Client: My target is mouse StAR-related lipid transfer protein 4 (Stard4): ASISTKLQNTLIQYHSIKEDEWRVAKKVKDVTVWRKPSEEFNGYLYKAQGVMDDVVNNVIDHIRPGPWRLDWDRLMTSLDVLEHFEENCCVMRYTTAGQLLNIISPREFVDFSYTVGYEEGLLSCGVSVEWSETRPEFVRGYNHPCGWFCVPLKDSPSQSLLTGYIQTDLRGMIPQSAVDTAMASTLANFYSDLRKGLR

My starting nanobody is: QVQLVESGGGLVQAGGSLRLSCAASGSIFSSYAMGWYRQAPGKQRELVAAITSGGSTRYGDFVKGRFTISRGNAKNTVYLQMNSLSVEDTAVYYCAKTIRYTPSGTYWTDYDYWGQGTQVTVSS

Predicted starting complex, target first:
């Protein structure tokens, strides 16, 4: 099967994991972050969920590779499309700022990105791919299958439910407590920053 | 393949108004952000305005409230209403699907989709 089909199926599988398999990692306002051990690497698969006060297409347009991502995402410092295959898929390279007073130094990722319909909404998902070029100012991280489901709220169609699945190997020599803190905080901040970007 | 056709350009006196239209073909117009860009002779192409599929907008700093971008998803069309035009607005205006963006502007590479452009000329 194609990389896009395998990626989509993997995210749908994550979206079907029963509630009792998840443990709460963080709650900030109306956003909950959970985690469970990853099957892809020695680390965690994180889940986050919260309501966005916008329609699905606008929410996903601000998340997928596009003109708005760098305007609101304070963690992301650059984004370049390296290869474009179809209207809904590409290979992108992006970078992130240092975190926790640079205990986690800036990272770069080279990801395949794929956006597709899901129920009455959209799934925007990705996974890191091999890319030999590296840059000395960044540590090359690796995103295992990850993505964002966004569907309309049934009784409030001007709002959307945004659910993310993230499993990132930050690589390098980082204390595990720093990794855990950074991952949970990054997901909570993602929601608050995205909400400000949507206004 | 997505095709973009700009229209509505022309000659207008300073202080005047024009409305540009961009008709898009293709199955996923409603899923992508769209933008207007301009290029004056000898200058680099620059963002004028962008609009997401959900209606959120962004404008280049030089617009200063004079232009309004909108979209009619049912007609697969994006519009640019330009008011209070000045000679500095003279340029070829292009409609584009916006795929890539950085804080310093939008970069268009081998994978960008552009229309043919429509000339806007503002006389003093």
């Amino acid at each position: 099967a194609s990389i896009s089909t395998k990626l989509q199926n993997t995210l749908i599988q994550y979206h079907s994991i029963k509630e009792d398999e998840w443990r709460v990692a963080k709650k900030v306002k109306d956003v909950t972050v959970w985690r469970k051990p990853s099957e892809e690497f020695n680390g965690y698969l994180y889940k986050a969920q919260g309501v966005m006060d916008d329609v699905v297409n606008n929410v996903i347009d601000h998340i997928r590779p596009g003109p708005w991502r760098l305007d609101w995402d304070r963690l992301m410092t650059s984004l370049d499309v390296l290869e474009h295959f179809e209207e809904n898929c590409c290979v992108m390279r992006y970078t992130t700022a240092g975190q926790l007073l640079n205990i986690i130094s800036p990272r770069e990722f080279v990801d395949f990105s794929y956006t597709v319909g899901y129920e009455e909404g959209l799934l925007s998902c990705g996974v890191s791919v091999e890319w030999s070029e590296t840059r000395p100012e960044f540590v090359r991280g690796y995103n295992h299958p990850c993505g964002w489901f966004c569907v309309p709220l049934k009784d409030s169609p001007s709002q959307s439910l945004l659910t993310g699945y993230i499993q990132t190997d930050l690589r390098g020599m980082i204390p595990q407590s720093a990794v855990d803190t950074a991952m949970a905080s990054t997901l909570a901040n993602f929601y608050s920053d995205l909400r400000k970007g949507l206004r | 393949q997505v095709q973009l056709v700009e229209s509505g350009g022309g000659l207008v006196q300073a202080g005047g108004s024009l409305r540009l239209s961009c008709a898009a073909s293709g199955s996923i117009f409603s899923s992508y952000a769209m933008g207007w860009y301009r290029q004056a002779p000898g200058k680099q192409r620059e963002l004028v305005a962008a609009i997401t599929s959900g209606g959120s907008t962004r404008y280049g700093d030089f617009v200063k409230g004079r232009f309004t971008i909108s979209r009619g998803n049912a007609k697969n069309t994006v519009y640019l209403q330009m008011n209070s035009l000045s000679v500095e607005d003279t340029a070829v205006y292009y409609c584009a699907k916006t795929i890539r963006y950085t804080p310093s502007g939008t970069y268009w590479t081998d994978y960008d989709y552009w229309g043919q452009g429509t000339q806007v000329t503002v006389s003093s």

Where is the site?

Consultant: It spans target helix residues I3, K6, L7 and T10, strand residues including E83, V91, F112 and V127, and loop residues including E40, F85, V129 through E133, Y142 and P145. Numbering is sequential along each chain, not an antibody scheme, and residues belong to the nanobody unless I say target. All structures and outcomes here are computed predictions, not laboratory measurements.

Client: What does R100T/Y101F/P103W/S104G in CDR3 do?

Consultant: Predicted affinity increases, so this mutant becomes the incumbent, the best design so far and the base for further swaps. The loop loses a positive charge and a rigid proline and gains a large aromatic ring. Neither design can be placed reliably on the target, so contacts cannot explain the gain.

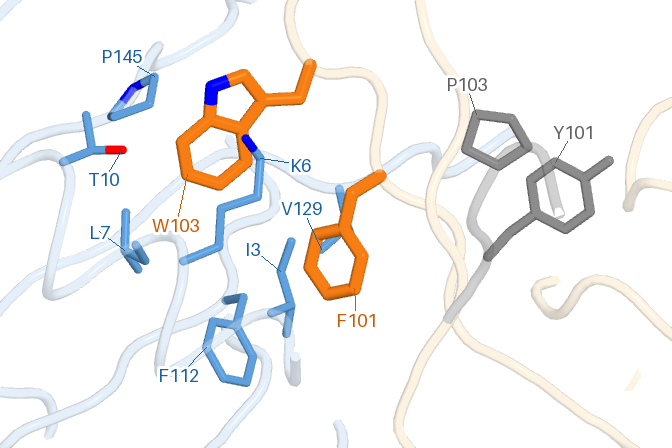
Y101F and P103W near target I3, L7 and F112, with the old binder laid onto the new pose, old side chains gray, new ones orange and target residues blue. The close-ups each come from a single predicted structure, whose polar contacts are dashed; the discussion ignores those that don't recur across predictions.

Client: What about S53N/I99F?

Consultant: It is predicted to be deleterious, and the incumbent stays. CDR2 gains an amide and CDR3 an aromatic ring, but the pose remains too uncertain to blame either.

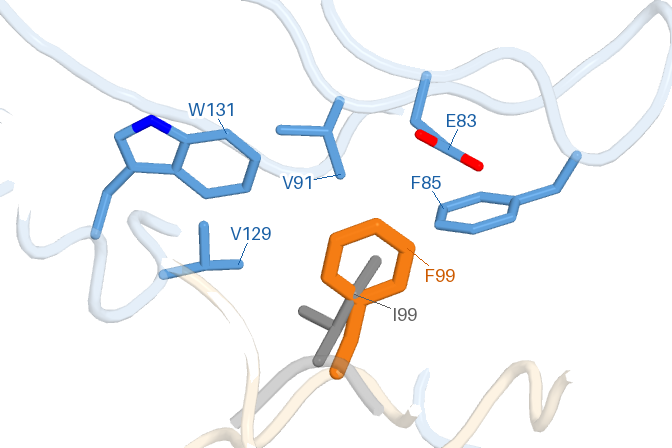
I99F with target E83, F85, V91, V129 and W131.

Client: And I99F/W108E?

Consultant: This is expected to reduce affinity too, and is dropped. The same phenylalanine now comes with an acid replacing a CDR3 tryptophan, again without a dependable pose to interpret.

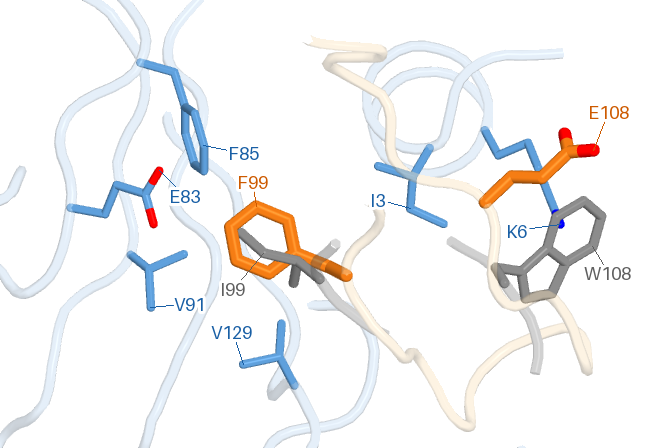
I99F and W108E with target I3, K6, F85 and V91.

Client: How does K97R/I99F/D110Y fare?

Consultant: It is predicted to boost binding and becomes the incumbent. A credible pose emerges for CDR3: R97 forms a salt bridge with target E83, F99 nestles among target E83, F85, V91, V129 and W131, and Y110 lies against target I3, F85 and F112. Rings plausibly suit this largely hydrophobic surface. Since I99F also appears in two losing mutants, its value may depend on its partners.

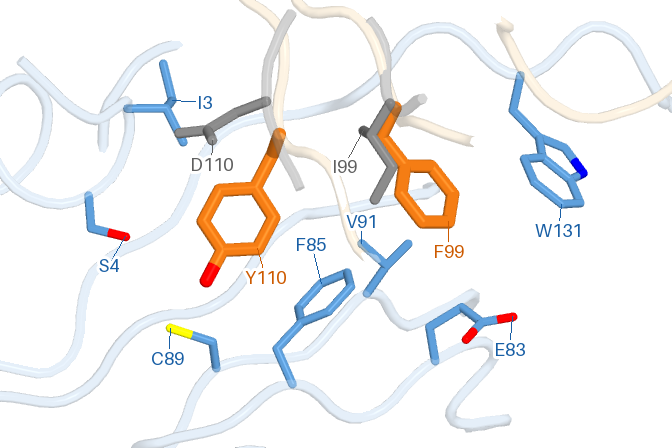
I99F and D110Y with target I3, E83, F85, V91 and W131.

Client: What happens with I28R/S31N/Y110W?

Consultant: Predicted affinity decreases sharply, so the incumbent holds. Beforehand, I28 in CDR1 has no stable contact, S31 rests on target W131, and Y110 covers the patch around target F85. Afterward, the pose is unreliable. Tryptophan may be too bulky at 110, though that swap is not isolated.

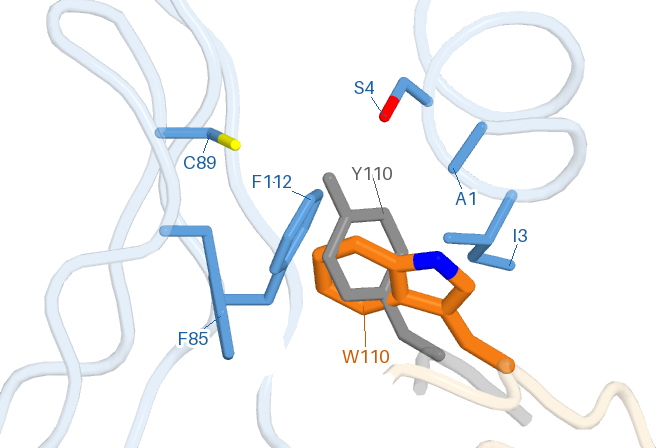
Y110W with target I3, F85 and F112.

Client: And W108E alone?

Consultant: It is predicted to be neutral and is not kept. W108 leans on target I3 and K6, whereas glutamate forms a salt bridge with that lysine. The charge pair may roughly repay the lost packing.

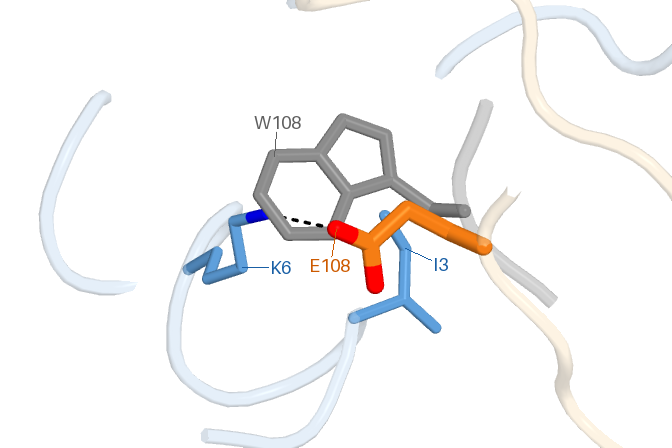
W108E with target I3 and K6.

Client: What about I28R/S31N/T102Y?

Consultant: By the score it is about level with the incumbent, which stays. R28 gains a salt bridge with target E133 but approaches the positive target R93. N31 adds hydrogen bonds to target S132 and E133, and position 102 trades packing against target E130 for a backbone hydrogen bond to target Y142. S53 loses its bonds to target S132, so gains and losses may cancel. The two CDR1 swaps are tolerated here, which casts more suspicion on Y110W.

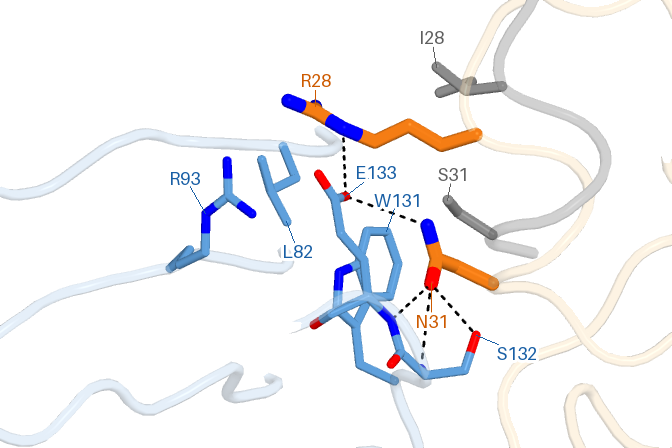
S31N and I28R with target R93, W131, S132 and E133.

Client: How about S30R/Y111F?

Consultant: It is probably inferior by the score and is set aside. S30 only grazes target S132, and Y111 in CDR3 has no lasting contact, so the old contacts do not explain why the mutant's pose becomes uncertain.

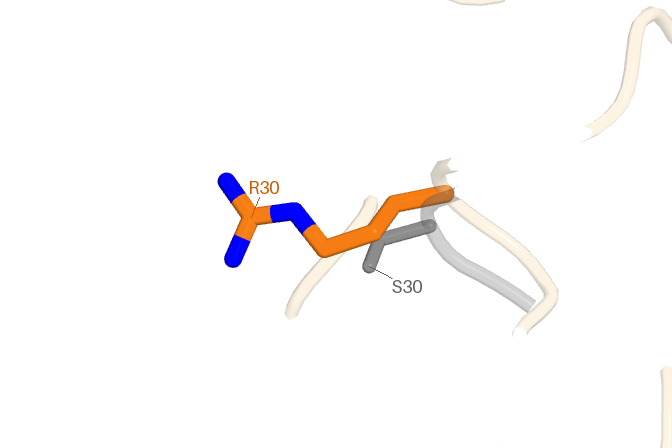
S30R, with no target residue close enough to draw.

Client: What does S27F/S31N/G54S/T98G/T102E do?

Consultant: It is expected to enhance affinity, and all five swaps carry forward. N31 still rests on target W131 and adds a hydrogen bond to the backbone of target E133. In CDR2, S54 hydrogen-bonds to target E130, where glycine only brushed target S132. E102 gives up threonine's packing on target E130 and bonds through its backbone to target Y142. Positions 27 and 98 have no consistent contact before or after. The added hydrogen bonds may help, but no single swap earns the credit.

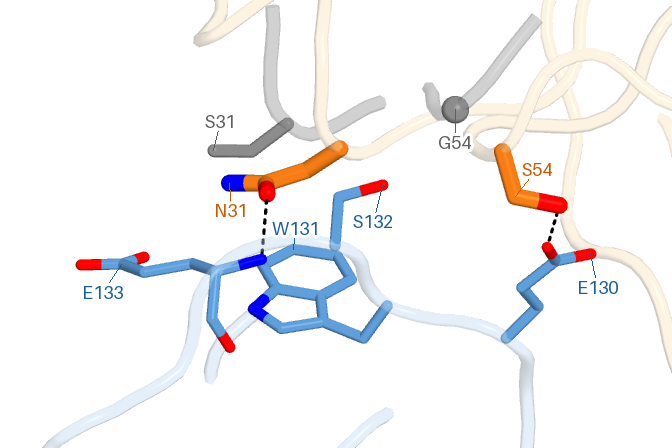
S31N and G54S with target E130, W131, S132 and E133.

Client: And R58T?

Consultant: Predicted affinity is essentially unchanged, so R58 stays. Neither side chain at this CDR2 position steadily engages the target, which may be why.

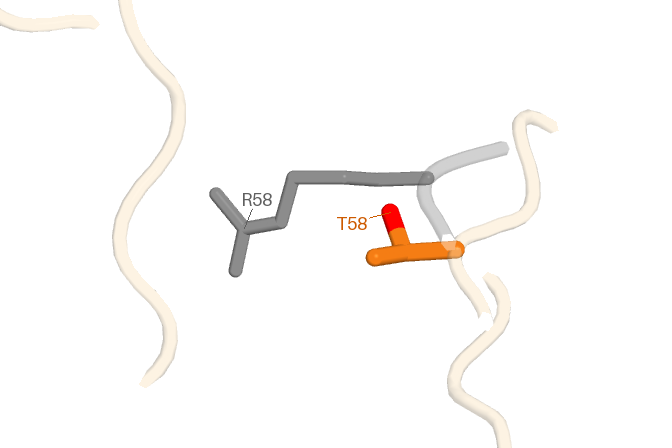
R58T, with no target residue near enough to show.

Client: What about T100V/E102K?

Consultant: The pair is predicted to be neutral and is not adopted. V100 preserves the backbone-to-backbone hydrogen bond with target E130 and adds packing there, while S54 loses its bonds to that residue. K102 keeps the backbone bond to target Y142, but its reversed charge finds no salt bridge.

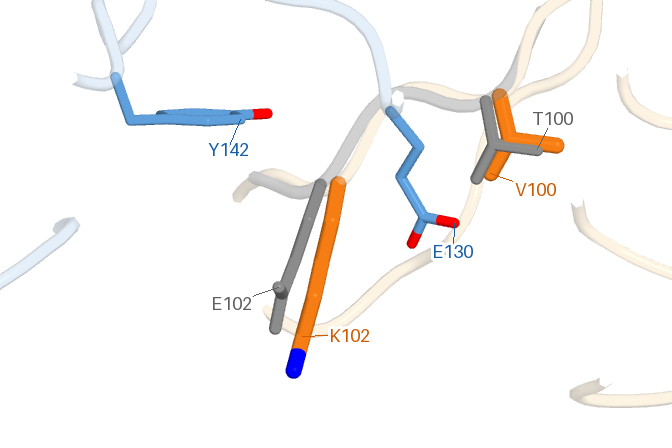
T100V and E102K with target E130 and Y142.

Client: How does Y32W/G104H fare?

Consultant: It is predicted to diminish binding greatly and is discarded. In the incumbent, Y32 in CDR1 hydrogen-bonds to target E83 and touches target W131, while the G104 backbone bonds to target E40. The mutant has no trustworthy pose. Tryptophan lacks tyrosine's hydroxyl, and histidine restricts a backbone that glycine leaves flexible, so either could be responsible.

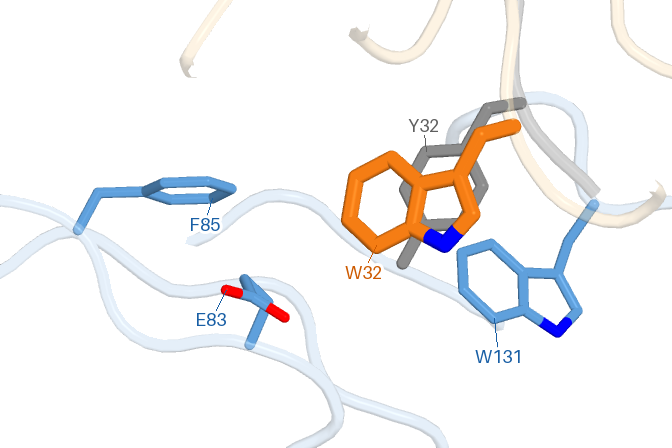
Y32W with target E83, F85 and W131.

Client: And S53N/E102R?

Consultant: Predicted affinity increases greatly, making this the incumbent. N53 hydrogen-bonds to target S132, as serine does. R102 retains the backbone bond to target Y142 and now lies along target E130, forming a salt bridge. That suggests arginine drives the gain, though the swaps are not separated. Lysine forms no such bridge here, so arginine's reach and shape may matter beyond its charge.

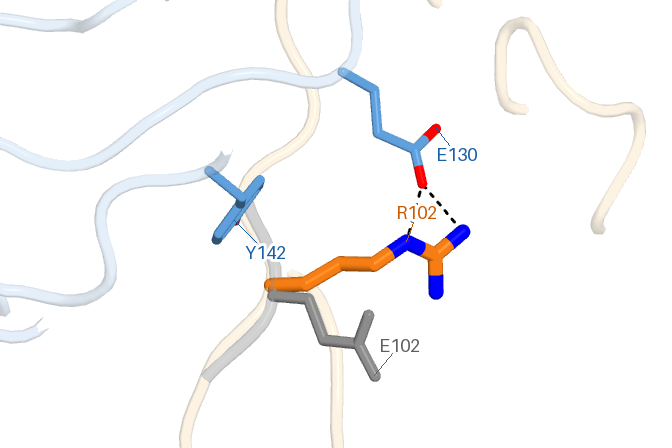
E102R with target E130 and Y142.

Client: What happens with I28R/S30R/N53S?

Consultant: It is predicted to be deleterious, and the incumbent stands. R28 turns a glancing contact with target E133 into a salt bridge, but again sits near target R93. R30 keeps its backbone bond to target S132 and adds packing on target E133, while S53 bonds to target E130 as well as S132. However, F99 loses contact with target E83 and W131. Charge repulsion and poorer packing may outweigh the additions.

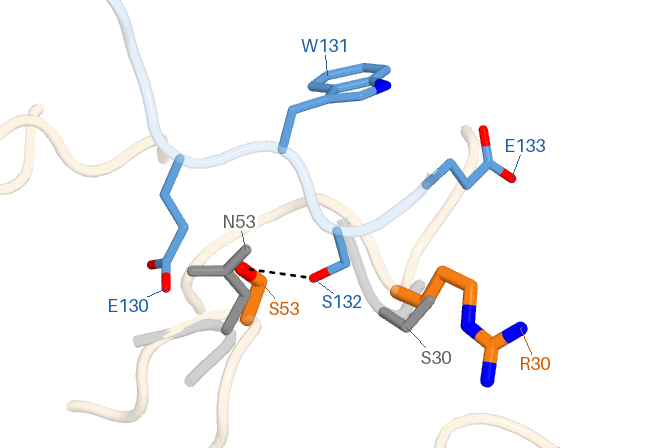
N53S and S30R with target E130, W131, S132 and E133.

Client: What about N53Q/R58T/R102K?

Consultant: It is far inferior by the score and is not kept. K102 holds the backbone bond to target Y142 but loses the salt bridge and packing with target E130. Q53 bonds to the backbone of target E130 instead of to target S132, position 58 stays uninvolved, and W103 loses packing on target E40 and V127. This fits a preference for arginine at 102, although N53Q may share the blame.

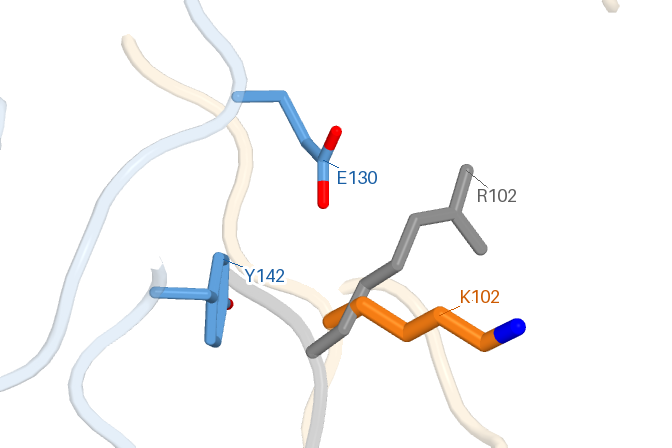
R102K with target E130 and Y142.

Client: Which design comes out best overall?

Consultant: The incumbent formed by S53N/E102R. It is far superior to the start by the score, with moderate confidence in its predicted interface: QVQLVESGGGLVQAGGSLRLSCAASGFIFSNYAMGWYRQAPGKQRELVAAITNSGSTRYGDFVKGRFTISRGNAKNTVYLQMNSLSVEDTAVYYCARGFTFRWGGTYWTYYDYWGQGTQVTVSS

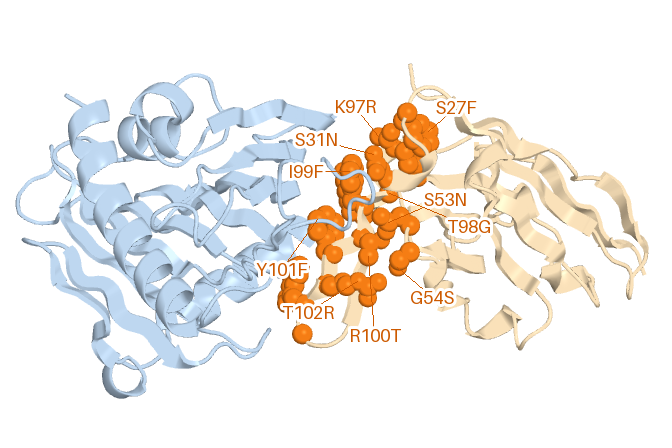
The whole final complex, with the target pale blue, the binder pale orange and side chains that differ from the start as orange spheres.

Client: So what does this target want from a binder?

Consultant: The predictions favor an aromatic CDR3 over the hydrophobic surface: F99 against target F85, V91 and W131, F101 against target F112, V127 and V129, W103 along the target helix, and Y110 on target I3 and F85. They also favor arginines at 97 and 102, paired with target E83 and E130 respectively. Around these sit hydrogen-bonding side chains, with Y32 facing target E83 and N31 and N53 facing the target loop around S132. Positions 58 and 108 each tolerate the swap tried alone.

The predictions argue against tryptophan at 32 or 110, histidine at 104, lysine replacing R102, glutamine at 53 and arginine at 30, although each warning comes from combined swaps. Extra salt bridges are not automatically favored, especially where they cost packing or bring like charges together.